Student: A glutamate lies among valines and leucines on a strand of our target, adenylosuccinate synthetase from a Myxococcales bacterium. A nanobody sits against it.

Target: MGWLDIPVLKYTNLINGFDTLALCKIDKLDNLPEIKVCVAYELDGEVIDYFPNTEELERVKPVYETLPGWMCSTKEIRRLEDLPENAKKYIKTIEELVGTTVGYVGVGPDREELAV

Starting nanobody: QVQLVESGGGLVRTGGSLRLSCAASGSTLSHKLIKWYRQAPGLQREWIATILPLGTTKYASSVEGRFTGSRENEETVYLYLNNLEPEDTAVYYCEVYDYPRGESYWGQGTQVTVSS

A model of the two together, with the target as the first chain:
Amino acid sequence: MGWLDIPVLKYTNLINGFDTLALCKIDKLDNLPEIKVCVAYELDGEVIDYFPNTEELERVKPVYETLPGWMCSTKEIRRLEDLPENAKKYIKTIEELVGTTVGYVGVGPDREELAV
Amino acid sequence: QVQLVESGGGLVRTGGSLRLSCAASGSTLSHKLIKWYRQAPGLQREWIATILPLGTTKYASSVEGRFTGSRENEETVYLYLNNLEPEDTAVYYCEVYDYPRGESYWGQGTQVTVSS
Repeated sequence: MGWLDIPVLKYTNLINGFDTLALCKIDKLDNLPEIKVCVAYELDGEVIDYFPNTEELERVKPVYETLPGWMCSTKEIRRLEDLPENAKKYIKTIEELVGTTVGYVGVGPDREELAV
Repeated sequence: QVQLVESGGGLVRTGGSLRLSCAASGSTLSHKLIKWYRQAPGLQREWIATILPLGTTKYASSVEGRFTGSRENEETVYLYLNNLEPEDTAVYYCEVYDYPRGESYWGQGTQVTVSS
């Protein structure tokens, strides 16, 4: 399971200047009691504040924090306001960590399976 | 610009407790990595704790189990110092990394003195 990586999102957003984020496939989280989020990296025993270069990135270890899961299906949901409370909190936390609004989330494998 | 002020230090007997504060003005501490360091006279600055963006705290082995980091609000974090020993005598500093400026900011420190 690949967890959302905040350092990468912040870095990518900084260099590209995106106005809004898209989160993919949050339905893969539907049955998890806890959701991990990579909030930082550890390099050589130290939590680092900066984004690592390519060589350092191969050596870092992710540092996780957790959020409560929602334990219900999101697959039928098509509006962001209709998401479970903990899913909305997850999205809001991501917005706060990255500093950018989430405009839509994927709730299934198809690109048409979006909540907006 | 970010300005940090540490406070809460003082004189305390062995076995005592203190609560240190790190308060920001001119910016928010929300979702930032906050690191605590200490420096005793004649010694190098020692890392003691890192408060992660969602509030989990990692500790150096020298203080683990005795110190607890927490976030109070968007402008203030705490470091609870319990079961203090004379070896904990030092000036305590907080540091915040100001993304995206790529700069670290430090306060002036707060003195903790532990008597026998």

Tutor: That is the target's Glu65, numbering each chain sequentially. All structures and binding outcomes here are predicted from modelled complexes, not measured. Each mutant is built on and compared with the baseline, the best design so far.

Student: What does L54Y do to binding?

Tutor: Decline, predicted to be large. The binder's Leu54, in CDR2, nestles among the target's Val39, Glu65, Leu67, Thr93 and Leu97. Tyrosine adds a hydrogen bond to the target's Glu96 but loses Val39 and Leu67, suggesting a poorer fit.

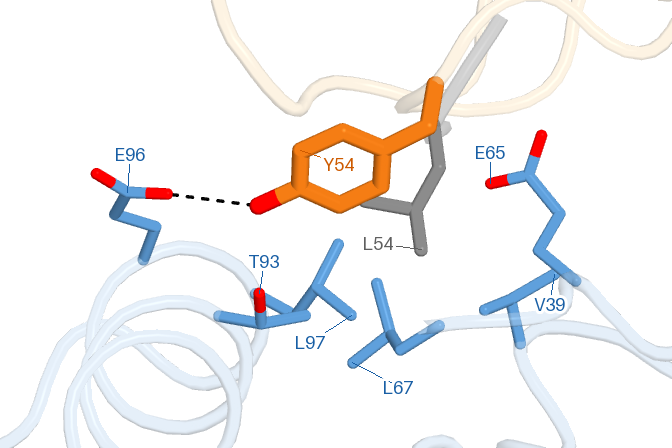
L54Y near the target's Val39, Glu65 and Leu67, with the old side chain gray, the new orange and target residues blue. In every panel, a dashed line is a polar contact in that particular model; a bond that most other predictions lack is treated as absent in the text.

Student: Is L54N worse than the baseline?

Tutor: Yes, far worse in the prediction, with no reliable pose. A small polar amide probably cannot replace leucine on this largely hydrophobic patch.

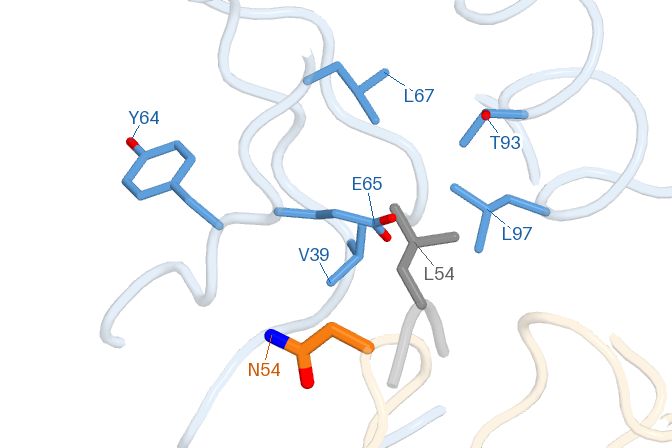
L54N near the target's Val39, Leu67 and Leu97.

Student: Does L54E+Y99W+P100W damage the interface?

Tutor: Yes, predicted binding suffers badly, and the pose is uncertain. In CDR3, Tyr99 originally rests on the target's Lys10 and Leu14, and Pro100 grazes Leu14. Glutamate beside the target's Glu65 is suspect, but the tryptophans could also contribute.

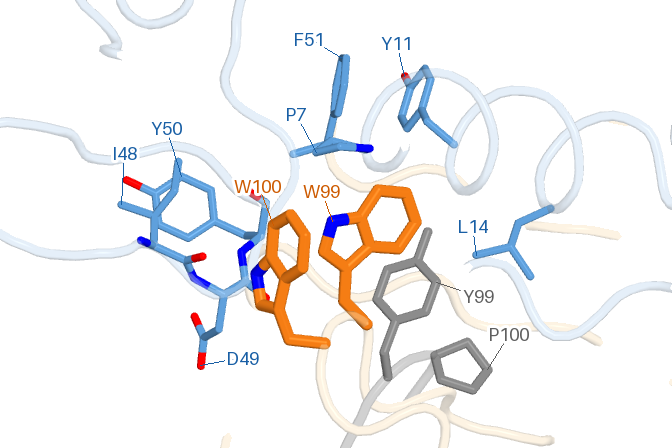
Y99W+P100W near the target's Tyr11, Leu14 and Phe51.

Student: After P53W, does the binder attach better?

Tutor: No, it is expected to attach far less well. CDR2's Pro53 fits against the target's Val39 and Leu97. Tryptophan yields no dependable pose; it may be too bulky, or the loop may need proline's rigidity.

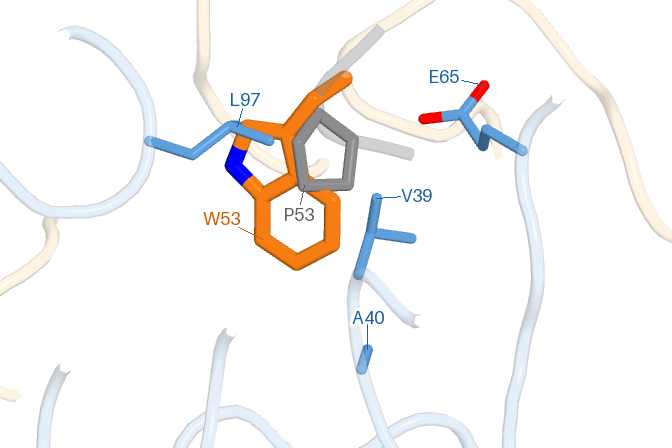
P53W near the target's Val39 and Leu97.

Student: If I order L33D+Y97K+P100M, should I expect better or worse binding?

Tutor: Much worse, by prediction. CDR1's Leu33 lies against the target's Val47 and Asp49, whereas aspartate only brushes Val47. In CDR3, Lys97 forms a salt bridge with the target's Asp49 but loses tyrosine's contact with the target's Tyr50. Met100 makes no lasting contact. Lost packing may outweigh the new bridge.

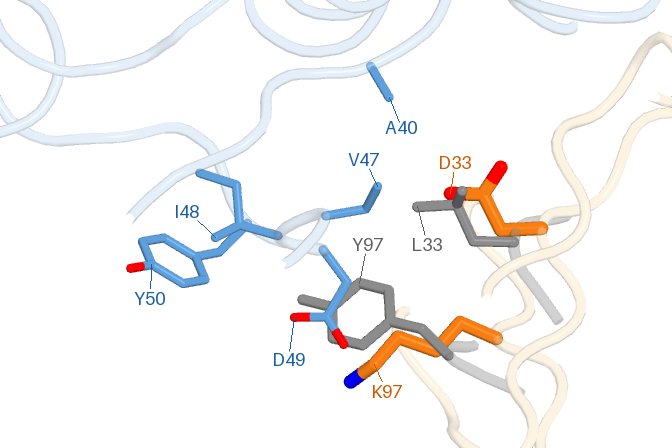
L33D+Y97K near the target's Val47, Asp49 and Tyr50.

Student: How would you rate P100A?

Tutor: Beneficial, the models suggest, so it joins the baseline. Like proline, alanine only grazes the target's Leu14, but the binder's Tyr99 now also reaches the target's Tyr11. Removing proline may let CDR3 settle more comfortably.

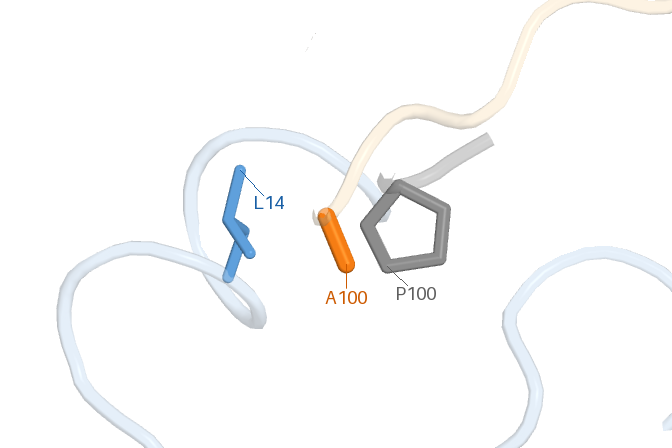
P100A beside the target's Leu14.

Student: Give me a verdict on Y97R.

Tutor: Decline, as modelled. The binder's Tyr97 rests on the target's Asp49 and Tyr50; arginine holds neither, despite the nearby negative charge. The binder's Leu52 also loses the target's Val39.

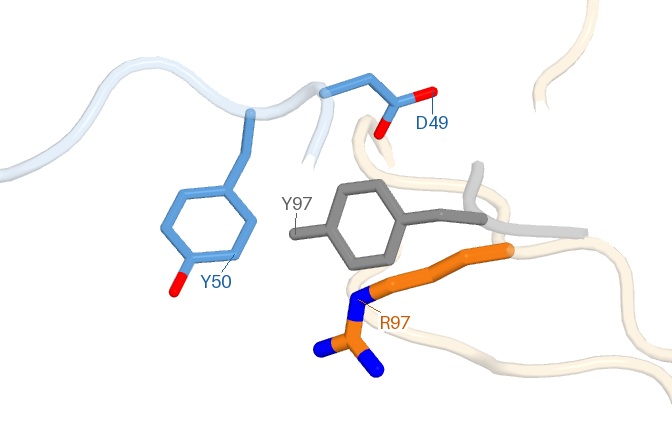
Y97R near the target's Asp49 and Tyr50.

Student: Does Y97N bind worse than the baseline?

Tutor: Yes, it is predicted to. Asparagine just brushes the target's Asp49 and seems too short to replace the ring. The binder's Tyr99 picks up the target's Tyr50 but gives up Tyr11.

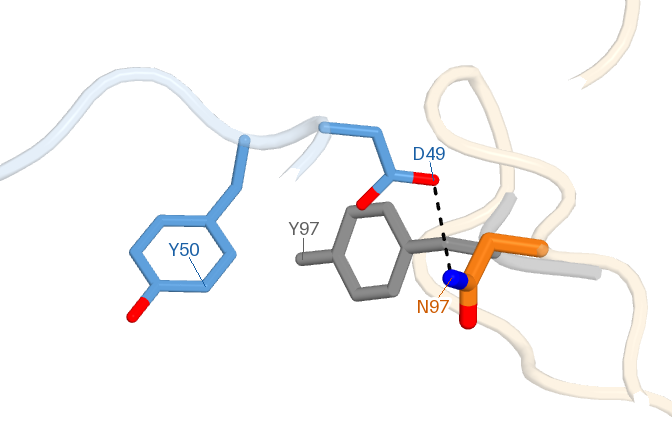
Y97N near the target's Asp49 and Tyr50.

Student: Would L33G harm the interface?

Tutor: Yes, computed binding suffers. Glycine has no side chain to replace leucine against the target's Asp49, and the binder's Tyr99 loses the target's Tyr11. Leucine probably fills useful space.

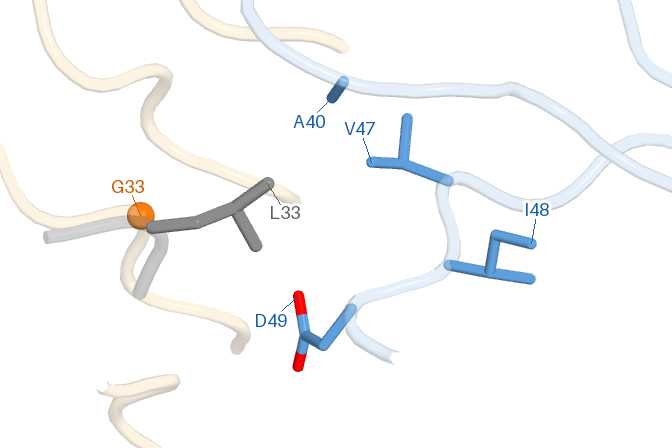
L33G near the target's Val47 and Asp49.

Student: Does H31F make the binder attach better?

Tutor: Yes, it is predicted to, and the baseline takes it up. CDR1's His31 touches the target's Glu96 and Leu97, hydrogen-bonding to Glu96. Phenylalanine gives up that bond but keeps both contacts, and its more hydrophobic ring plausibly suits the leucine. The framework's Tyr37 also gains a hydrogen bond to the target's Glu46.

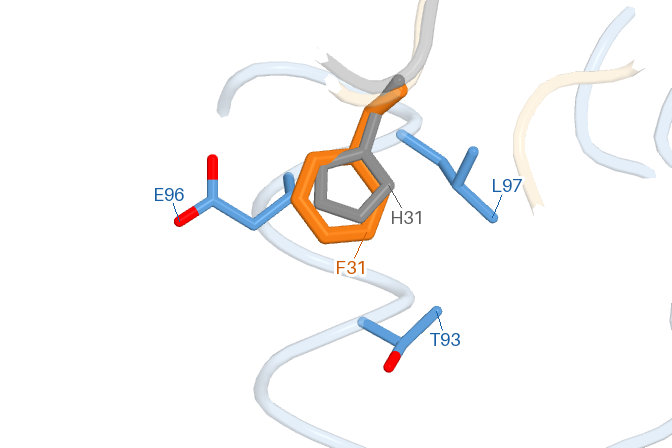
H31F near the target's Glu96 and Leu97.

Student: Is Y97N on this baseline worth ordering?

Tutor: No, predicted binding drops. Asparagine again misses the target's Tyr50 and scarcely meets Asp49. The binder's Glu95 no longer sits near that like-charged aspartate, but any relief appears insufficient.

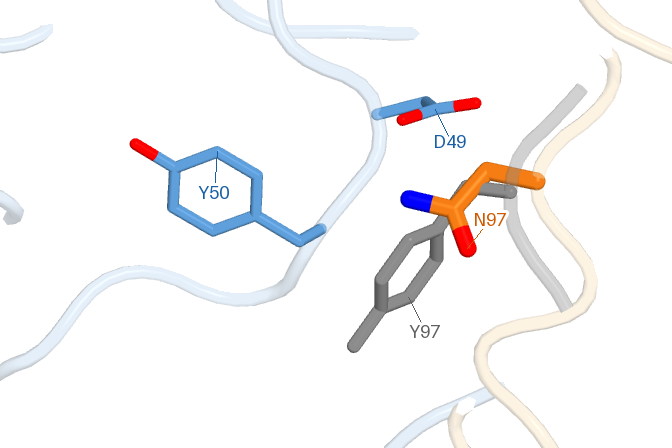
Y97N beside the target's Asp49 and Tyr50.

Student: What is your rating of I34V+K58V+G102R?

Tutor: Beneficial in the prediction, and all three carry forward. CDR2's Val58 keeps lysine's contact with the target's Val47 while dropping a salt bridge to Glu42. CDR1's position 34 stays off the target, and CDR3's Arg102 grazes the target's Leu14, where glycine made no steady contact. The binder's Leu33 and Trp47 gain the target's Ala40 and Val47, respectively. Closer hydrophobic packing may help, but no single substitution can be credited.

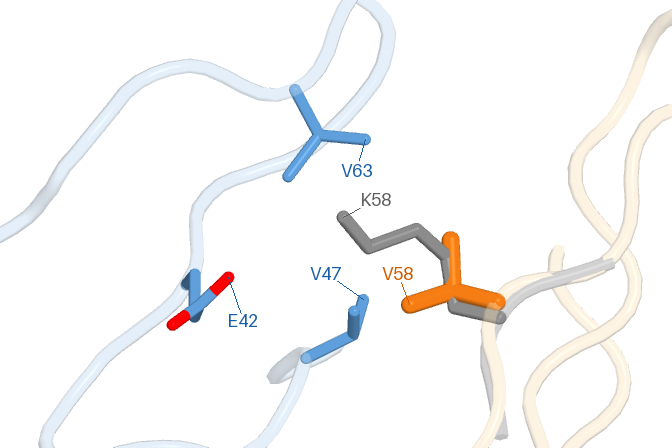
K58V near the target's Glu42, Val47 and Val63.

Student: Sum up T50Y.

Tutor: Decline, and a steep one as computed. CDR2's Thr50 sits against the target's Val47. Tyrosine adds contact with the target's Glu46 and a hydrogen bond to Val47's backbone, but the binder's Lys35 loses its salt bridge to Glu46 and its packing on Asp49. The ring may crowd its neighbours.

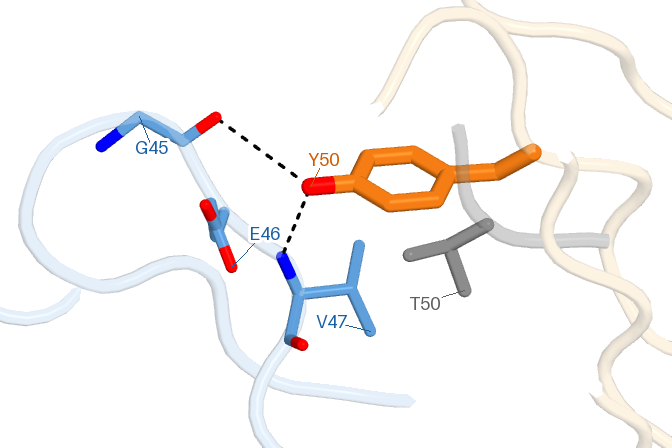
T50Y near the target's Glu46 and Val47.

Student: Is K35V+L54K+Y97N a worse binder than the baseline?

Tutor: Yes, predicted to be far worse. CDR1's Val35 loses all of lysine's contacts, including a hydrogen bond to the backbone of the target's Val47. Lys54 loses the target's Thr93, and Asn97 hydrogen-bonds to the target's Asp49 but misses Tyr50. The binder's Thr56 also loses its hydrogen bonds to the target's Glu65. The blame cannot be apportioned.

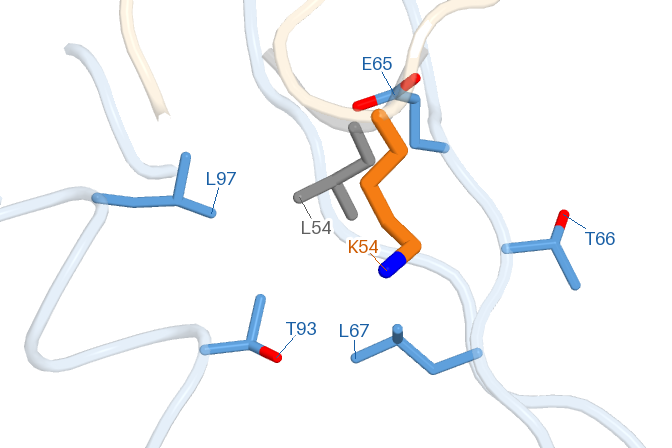
L54K near the target's Glu65, Leu67 and Thr93.

Student: Does L33I+K35V+Y97H hurt the interface?

Tutor: Yes, modelled binding falls sharply. Ile33 keeps the target's Asp49 but loses Ala40, Val35 makes no stable contact, and His97 merely skims Asp49. The framework's Tyr37 and Trp47 both release the target's Glu46, so this whole flank seems to loosen.

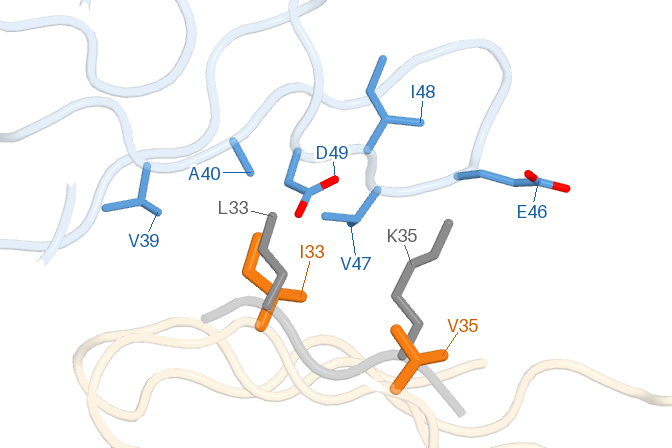
L33I+K35V near the target's Ala40, Glu46 and Asp49.

Student: With L54Y+Y97F+R102I, is attachment better than before?

Tutor: No, it is expected to be much weaker. Tyr54 keeps leucine's contacts and adds a hydrogen bond to the target's Thr93, so its contacts reveal no fault, though L54Y fared badly alone. Phe97 keeps the target's Asp49 but loses Tyr50, and Ile102 leaves the target's Leu14. The binder's Leu33 also loses its packing.

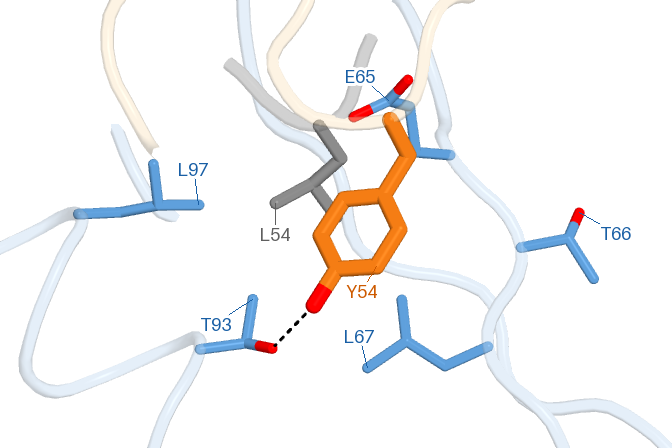
L54Y near the target's Glu65, Leu67 and Thr93.

Student: Which design comes out best?

Tutor: The one carrying H31F+I34V+K58V+P100A+G102R. It has a confidently modelled interface and is predicted to bind far better than the starting nanobody.

Final nanobody: QVQLVESGGGLVRTGGSLRLSCAASGSTLSFKLVKWYRQAPGLQREWIATILPLGTTVYASSVEGRFTGSRENEETVYLYLNNLEPEDTAVYYCEVYDYARRESYWGQGTQVTVSS

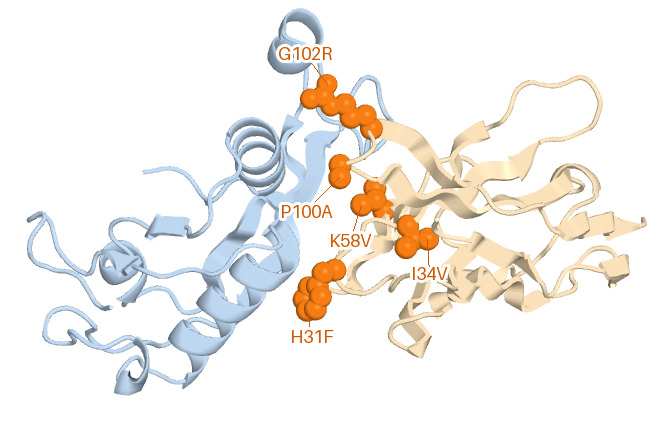
The final complex, with the target pale blue, the binder pale orange and side chains that differ from the start as orange spheres.

Student: What does this target want from a binder?

Tutor: The predictions favor a compact, hydrophobic CDR2. Leu52, Pro53 and Leu54 cover the target's patch around Val39, Leu67 and Leu97, while the backbone of binder residues 54 to 56 hydrogen-bonds to the target's Glu65. Phenylalanine at binder position 31 suits the patch's edge.

Along the target's Glu46 to Tyr50, they favor the binder's Leu33 and Tyr97 for packing, a small residue at 50, and Lys35 for its salt bridge and hydrogen bond, though that lysine is never changed alone. Alanine is preferred to proline at binder position 100, with Tyr99 resting on the target's Lys10, Tyr11 and Phe51.

They argue against large rings at binder positions 50, 53 and 54, polar residues at 54, stripping the side chain from 33, and trading Tyr97's packing for a charge or a hydrogen bond.